User: The target is thioredoxin from Hyphomicrobium.

Target sequence: MLALASNAQAAELIMVRQTGCSWCALWDREIGPIYPVSDEGRFAPLRHIDLRAPLPSFITKPVTVTPTFILVEDDREIGRITGYPGETFFWGMLSEIFELSSFGQNKPS

Starting minibinder sequence: DDLDDLLAGFDEDEREMFRQMVDVYERTRDKLGLSSSEQLRELERFFERYRAENPEKAAASRAVLEEFLRRLRAQ

Here is the predicted structure of the unmutated complex.
């Protein structure tokens, strides 16, 4: 049990998705079981928003491709991943946008 | 550059997706080298799925894949 008592989870990873999205289903199979227990997932819990639903108002760039992943922290869009390019590419892209957030700056060293 | 010309026929979000894929691929290839066969298979699978779901953009997407492969070889 890693107890990071001062770790405030103010960030979220928004997954914009829709019914019938084959790329979303692929993500659910390949990443979905792993993300919640990853360091990234513990820092920024996943939140699903349907493509037809409104995004939080601070997200001003529209989404037309599903899935689209948006890292938000303190009511700001930190970065996004448009589409799902496969498992290896996804983790690489995720790591890069997470480095722009408090995740990249909150290391104990 | 050649990538921007190839992407002109795609939607704005699709152009962003392809640029992100190129950027990540270029940054990680030096660390992984030619031993990144799994990344290459994933790249090919991605474009196969894309063409199946977007047949009207099949030729354009093949050109994007070929540009990906050309950039891999340029190192």
């Amino acid at each position: 049990m890693l107890a990071l008592a001062s770790n405030a989870q103010a960030a979220e990873l928004i997954m914009v998705r829709q019914t019938g999205c084959s790329w979303c289903a692929l993500w659910d199979r390949e990443i979905g079981p792993i993300y919640p227990v990853s360091d990234e997932g513990r820092f920024a819990p996943l939140r699903h928003i349907d493509l037809r639903a409104p995004l939080p108002s601070f997200i001003t760039k529209p989404v037309t491709v599903t899935p689209t992943f948006i890292l938000v922290e303190d009511d700001r869009e930190i970065g996004r991943i448009t589409g799902y390019p496969g498992e290896t590419f996804f983790w690489g892209m995720l790591s890069e946008i997470f480095e722009l957030s408090s995740f990249g700056q909150n290391k104990p060293s | 550059d050649d990538l921007d010309d190839l992407l002109a026929g795609f939607d704005e979000d699709e152009r962003e997706m392809f640029r992100q894929m190129v950027d990540v691929y270029e940054r990680t290839r030096d660390k992984l080298g030619l031993s990144s066969s799994e990344q290459l298979r994933e790249l090919e699978r991605f474009f196969e799925r894309y063409r199946a779901e977007n047949p009207e953009k099949a030729a354009a997407s093949r050109a994007v894949l070929e540009e990906f492969l050309r950039r891999l070889r340029a190192q």

All structures and binding outcomes here are computed rather than measured. Which binds more strongly, the binder mutant Tyr25Leu/Arg49Gln or the starting sequence?

Reply: The mutant is predicted to bind far more strongly and becomes the parent sequence. Leu25 in helix 2 rests against target Phe89, as tyrosine does, and Gln49 in helix 3 keeps arginine's contact with target Trp23. Binder Met21 now reaches target Phe89, and binder Arg45 reaches target Leu26, although binder Asp23 nears the like-charged target Glu96. The smaller side chains may let their neighbours settle closer, but neither edit can be credited alone.

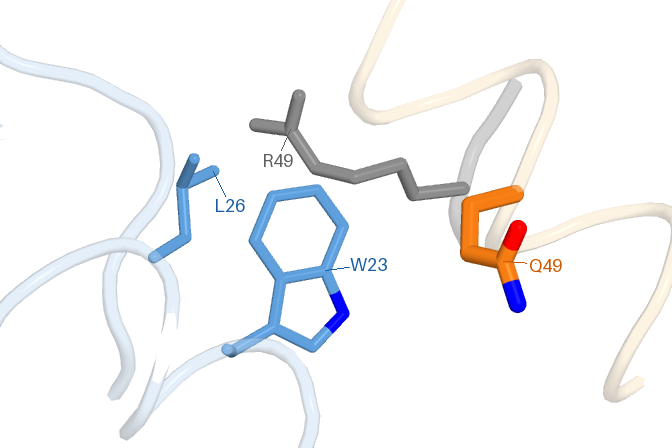
Arg49Gln near target Trp23 and Leu26, with the old side chain gray, the new one orange and target residues blue. In every panel, a dashed line is a polar contact in that particular model; the text counts only contacts that most of the models share.

User: Is Ala8Glu/Arg45Glu tolerated without loss of affinity?

Reply: No, predicted affinity falls. Position 8 in helix 1 has no lasting target contact either way. Arg45 in helix 3 lies against target Trp23 and Leu26 and forms a salt bridge with target Glu30. Glutamate loses all of this, plausibly because it is shorter and shares Glu30's charge.

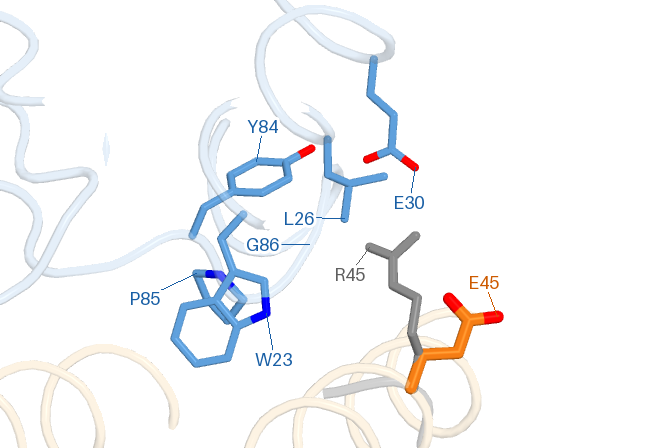
Arg45Glu near target Trp23, Leu26 and Glu30.

User: Does Gln20Lys/Leu43Phe impair binding?

Reply: Yes, modelled binding is impaired. Gln20 in helix 2 hydrogen-bonds to the backbone of target Arg80 and Thr82. Lysine touches target Phe89 and Met93 but loses those bonds, perhaps because it can only donate, whereas an amide also accepts. In helix 3, Phe43 gives up leucine's contact with target Phe89.

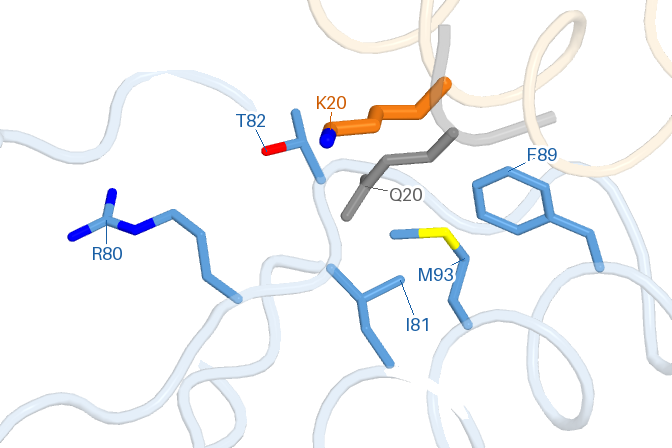
Gln20Lys near target Arg80, Thr82, Phe89 and Met93.

User: How does Leu43Phe/Arg45Lys rank against the parent sequence?

Reply: The parent sequence is predicted to bind far more strongly. Lys45 keeps the salt bridge to target Glu30 but not the packing against target Trp23 and Leu26. Phe43 does touch target Phe89 here, while binder Leu25 and Gln39 lose it, suggesting that the larger ring crowds them.

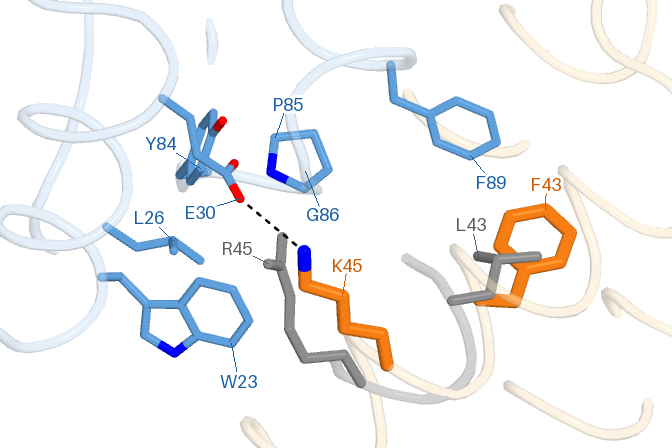
Leu43Phe/Arg45Lys near target Trp23, Leu26, Glu30 and Phe89.

User: Is affinity preserved with Met17Asn/Arg45Leu?

Reply: No, a large loss is predicted. The mutant cannot be placed reliably on the target, so its contacts are unknown. Polar asparagine may be a poor substitute for helix 2's Met17 against target Thr82, and Leu45 has no charge to pair with target Glu30.

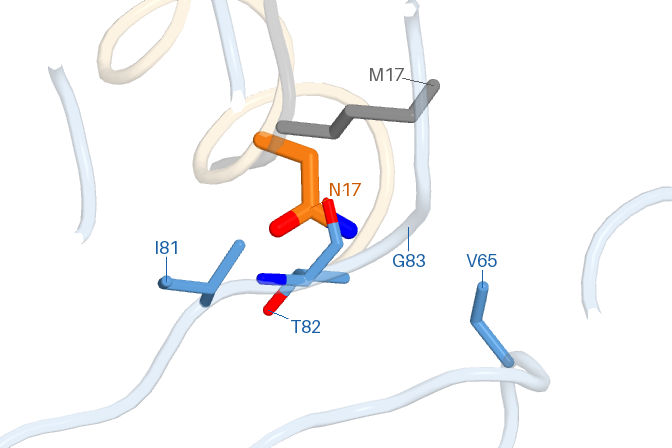
Met17Asn, laid onto the parent sequence's pose, near target Val65, Thr82 and Gly83.

User: Does Arg45Gln/Phe46Tyr weaken binding?

Reply: Yes, binding is expected to weaken. Gln45 only grazes target Leu26 and has no salt bridge. Next to it in helix 3, Tyr46 keeps phenylalanine's contact with target Trp23 but not Pro85. New contacts, including binder Met17 against target Gly83 and Pro85, apparently do not compensate.

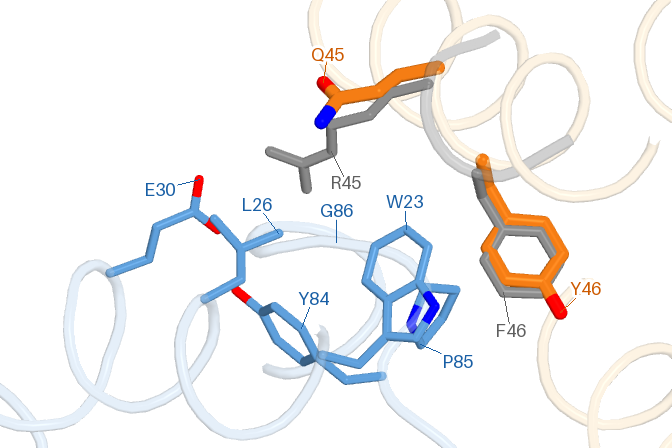
Arg45Gln/Phe46Tyr near target Trp23, Leu26, Glu30 and Pro85.

User: Which binds more strongly, Gln39Asn/Arg45Met or the parent sequence?

Reply: The parent sequence, by a wide predicted margin. Asn39 in helix 3 still touches target Phe89, though binder Glu42 no longer does. Met45 holds none of arginine's contacts, suggesting that a long, nonpolar chain is not enough there.

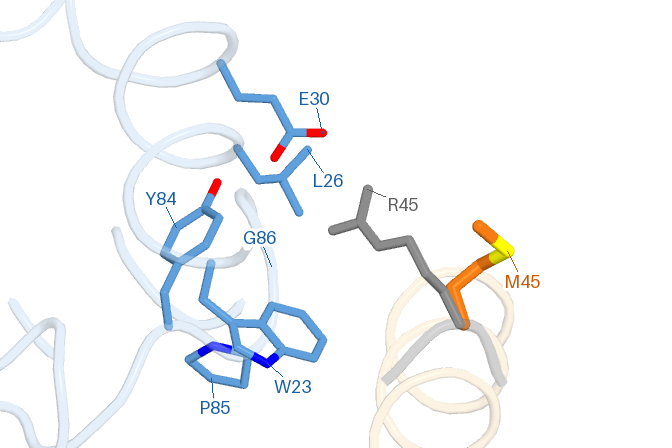
Arg45Met near target Trp23, Leu26 and Glu30.

User: Is Glu42Ala/Arg45Lys tolerated?

Reply: No, computed affinity drops. Glu42 in helix 3 lies along target Gly86 to Phe89, hydrogen-bonding to the backbone of target Glu87 and Thr88 and to the Thr88 side chain. Alanine retains only packing against target Thr88 and Phe89. Lys45 again keeps just the salt bridge.

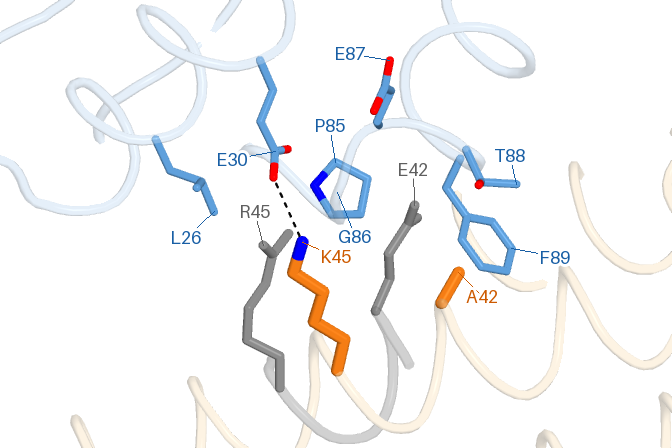
Glu42Ala/Arg45Lys near target Glu30, Glu87, Thr88 and Phe89.

User: Does Arg45Ala/Gln49Asn impair binding?

Reply: Yes, predicted binding is severely impaired. Asn49 still meets target Trp23, whereas Ala45 loses both the packing and the salt bridge. Removing arginine's reach and charge is the likelier cause, though the edits are not separated.

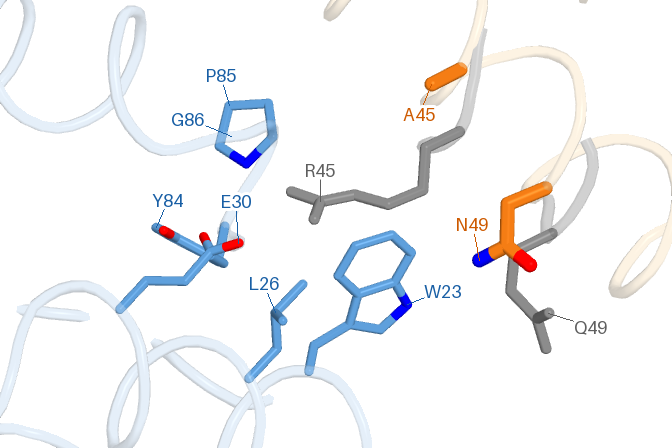
Arg45Ala/Gln49Asn near target Trp23, Leu26 and Glu30.

User: How does Met17Phe/Phe46Leu compare with the parent sequence?

Reply: The mutant is predicted to be far weaker, and its position on the target is uncertain. In the parent sequence, Met17 touches target Thr82, and Phe46 sits against target Trp23 and Pro85. Leucine lacks a flat face to lay against those rings, while a rigid Phe17 may fit less well than flexible methionine.

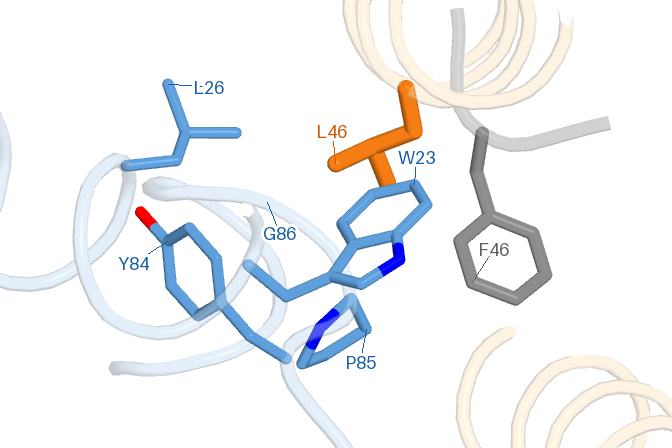
Phe46Leu near target Trp23, Tyr84 and Pro85.

User: Can the binder take Glu42Met/Arg45Val without losing affinity?

Reply: No, modelled affinity falls sharply, and no dependable bound arrangement emerges. These nonpolar side chains cannot reproduce Glu42's hydrogen bonds to target Glu87 and Thr88 or Arg45's salt bridge to target Glu30, so both anchors are probably lost.

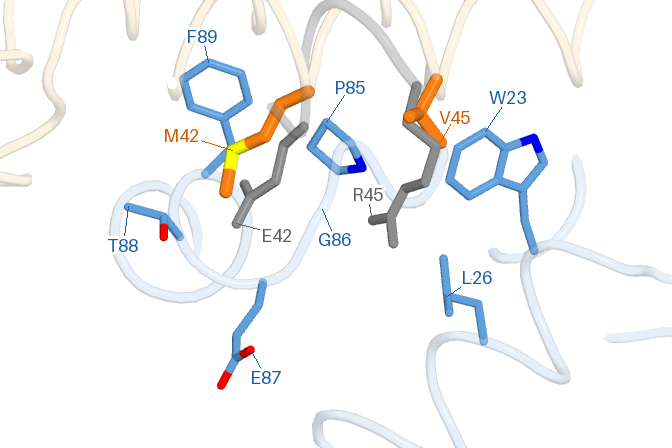
Glu42Met/Arg45Val near target Trp23, Leu26, Glu87 and Thr88.

User: Does Met21Ile/Glu42Ala harm binding?

Reply: Yes, the predicted harm is large. Met21 in helix 2 touches target Pro85, Phe89 and Met93, and the shorter, branched isoleucine misses Phe89. Ala42 loses glutamate's hydrogen bonds and touches only target Phe89. Binder Gln20 and Val24 also shed contacts, so the fit seems to loosen along both helices.

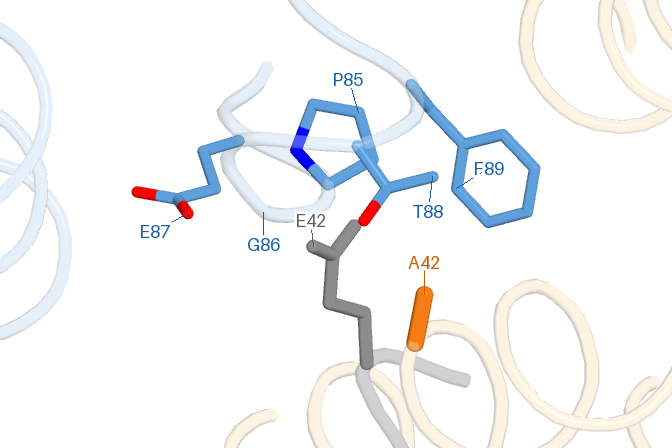
Glu42Ala near target Gly86, Glu87, Thr88 and Phe89.

User: Which is stronger, Glu38Lys/Phe46Leu or the parent sequence?

Reply: The parent sequence is computed to be much stronger. Its Glu38, in helix 3, rests on target Thr88, but the mutant's placement is too uncertain to assign contacts. Both Phe46Leu mutants share this problem, which points to the missing aromatic ring without clearing the charge reversal at 38.

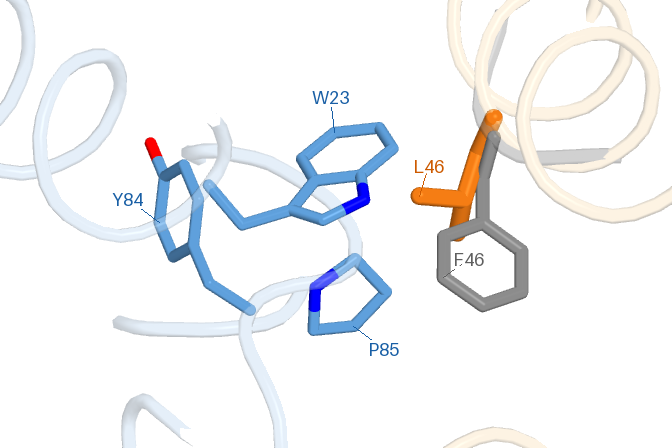
Phe46Leu, laid onto the parent sequence's pose, near target Trp23, Tyr84 and Pro85.

User: Is Glu16Tyr/Gln49Phe tolerated without loss of affinity?

Reply: No, a loss is predicted. In helix 2, Tyr16 trades glutamate's salt bridge with target Lys61 for packing against target Arg80 and Thr82 and a hydrogen bond to the Arg80 backbone. Phe49 touches target Ser22 as well as Trp23. However, binder Gln39 leaves target Phe89, and binder Arg45 leaves target Leu26. The new contacts seem worth less than the old.

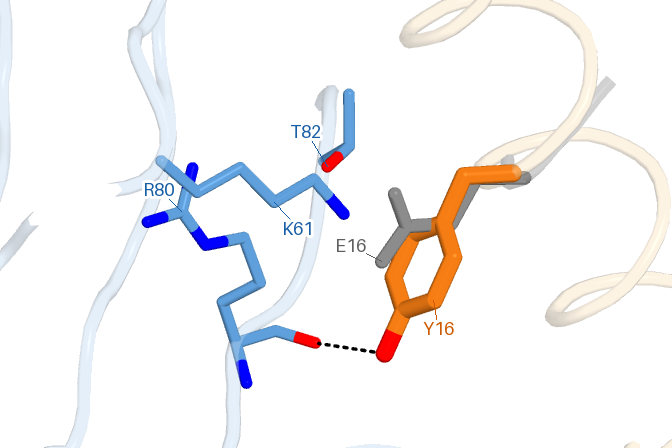
Glu16Tyr near target Lys61, Arg80 and Thr82.

User: Does Phe46Tyr/Glu53Lys impair binding?

Reply: No, predicted binding is about the same, and the parent sequence stays. Tyr46 again keeps target Trp23 and loses Pro85, which binder Met17 picks up. In helix 3, Lys53 hydrogen-bonds to target Ser22, which glutamate only brushes, while binder Asp13 loses its bond to the target Thr64 backbone. Gains and losses may cancel.

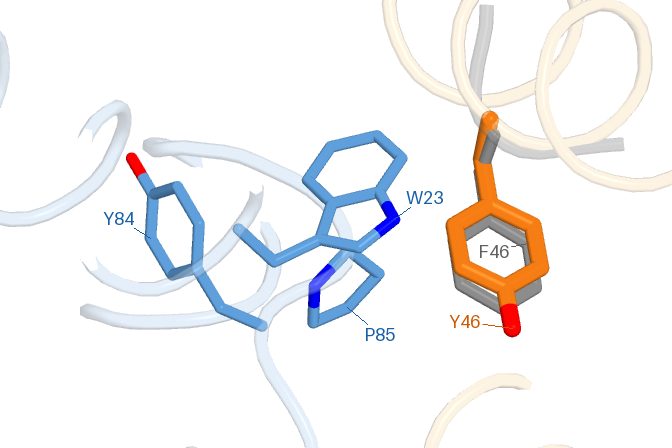
Phe46Tyr near target Trp23, Tyr84 and Pro85.

User: How does Asp2Ala/Asp13Gly rank against the parent sequence?

Reply: The mutant is predicted to be stronger and becomes the parent sequence. Position 2 in helix 1 has no stable target contact either way. In helix 2, Gly13 gives up aspartate's hydrogen bonds to target Thr64 and only skims the surface. Binder Met17 gains target Gly83, binder Glu53 bonds to target Ser22, and binder Asp23 is no longer close to target Glu96. The binder may settle differently, but contacts at the edited positions do not explain the gain.

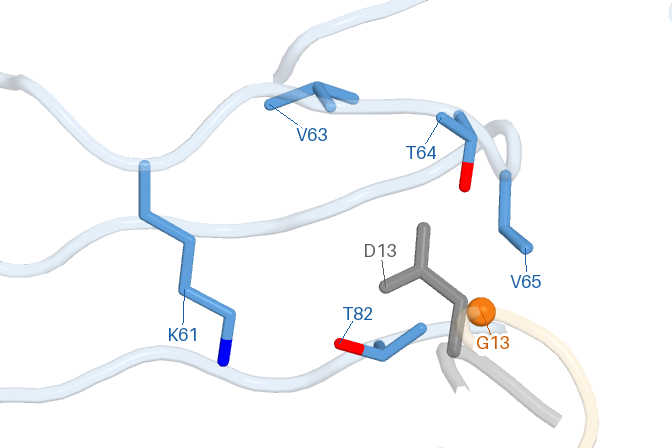
Asp13Gly near target Thr64, Val65 and Thr82.

User: Is Arg27Lys/Gln39Leu tolerated?

Reply: Yes, and predicted affinity even improves greatly, making this the parent sequence. Leu39 touches target Thr88 as well as Phe89, and its nonpolar side chain plausibly suits that patch better than glutamine. In helix 2, Lys27 loses arginine's packing and salt bridge with target Glu96, but binder Thr28 now hydrogen-bonds to that glutamate and touches target Gly92. Either edit, or both, could be responsible.

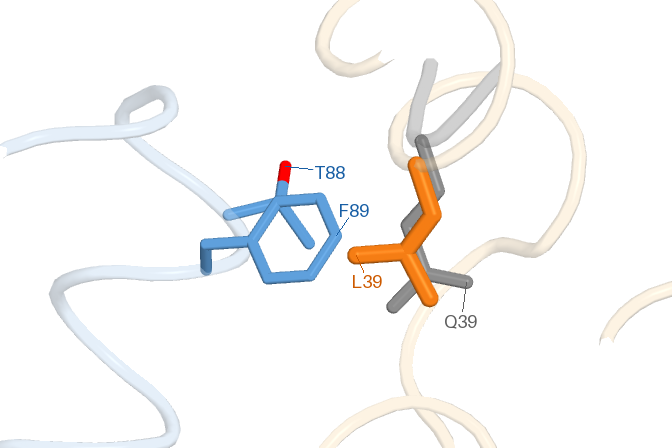
Gln39Leu near target Thr88 and Phe89.

User: Does Leu32Ile/Glu42Lys weaken binding?

Reply: Yes, modelled binding is far weaker. In helix 2, Ile32 exchanges faint contacts with target Gly92 and Ser95 for packing against target Thr88. Lys42 touches only that threonine and loses all of glutamate's hydrogen bonds. Target Glu87 to Phe89 begin a helix, where exposed backbone NH groups likely favor a negative acceptor over lysine.

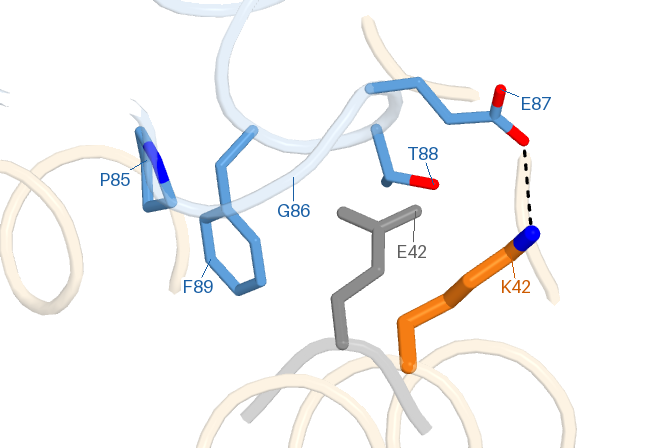
Glu42Lys near target Gly86, Glu87, Thr88 and Phe89.

User: Which design is best overall?

Reply: The one carrying Asp2Ala/Asp13Gly/Tyr25Leu/Arg27Lys/Gln39Leu/Arg49Gln. It is predicted to bind far more strongly than the starting sequence, with a confidently modelled interface.

Final sequence: DALDDLLAGFDEGEREMFRQMVDVLEKTRDKLGLSSSELLRELERFFEQYRAENPEKAAASRAVLEEFLRRLRAQ

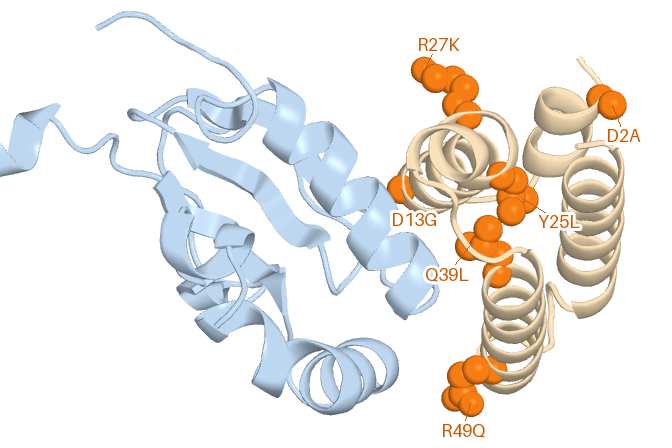
The whole final complex, with the target pale blue, the binder pale orange and side chains that differ from the start as orange spheres.

User: What does this target want from a binder?

Reply: The predictions favor nonpolar side chains around target Phe89, supplied by binder Met21, Val24, Leu25, Leu39 and Leu43. They also favor an aromatic ring at binder position 46 against target Trp23, with phenylalanine retained and tyrosine apparently acceptable.

Polar anchors surround this core. Binder Glu42 caps the target helix beginning at Glu87, and binder Arg45 pairs with target Glu30. Every mutant replacing either is predicted to be weaker, though each carries a second edit. In helix 2, Glu16 pairs with target Lys61, Met17 covers target Thr82 and Gly83, Gln20 bonds to the target strand's backbone, Thr28 bonds to target Glu96, and Lys31 pairs with target Glu96 and Glu99.

With the same caution about paired edits, the predictions argue against removing or reversing the binder's charges at 42 and 45, and against lysine at 20 or 45, leucine at 46, phenylalanine at 43, and asparagine or phenylalanine at 17.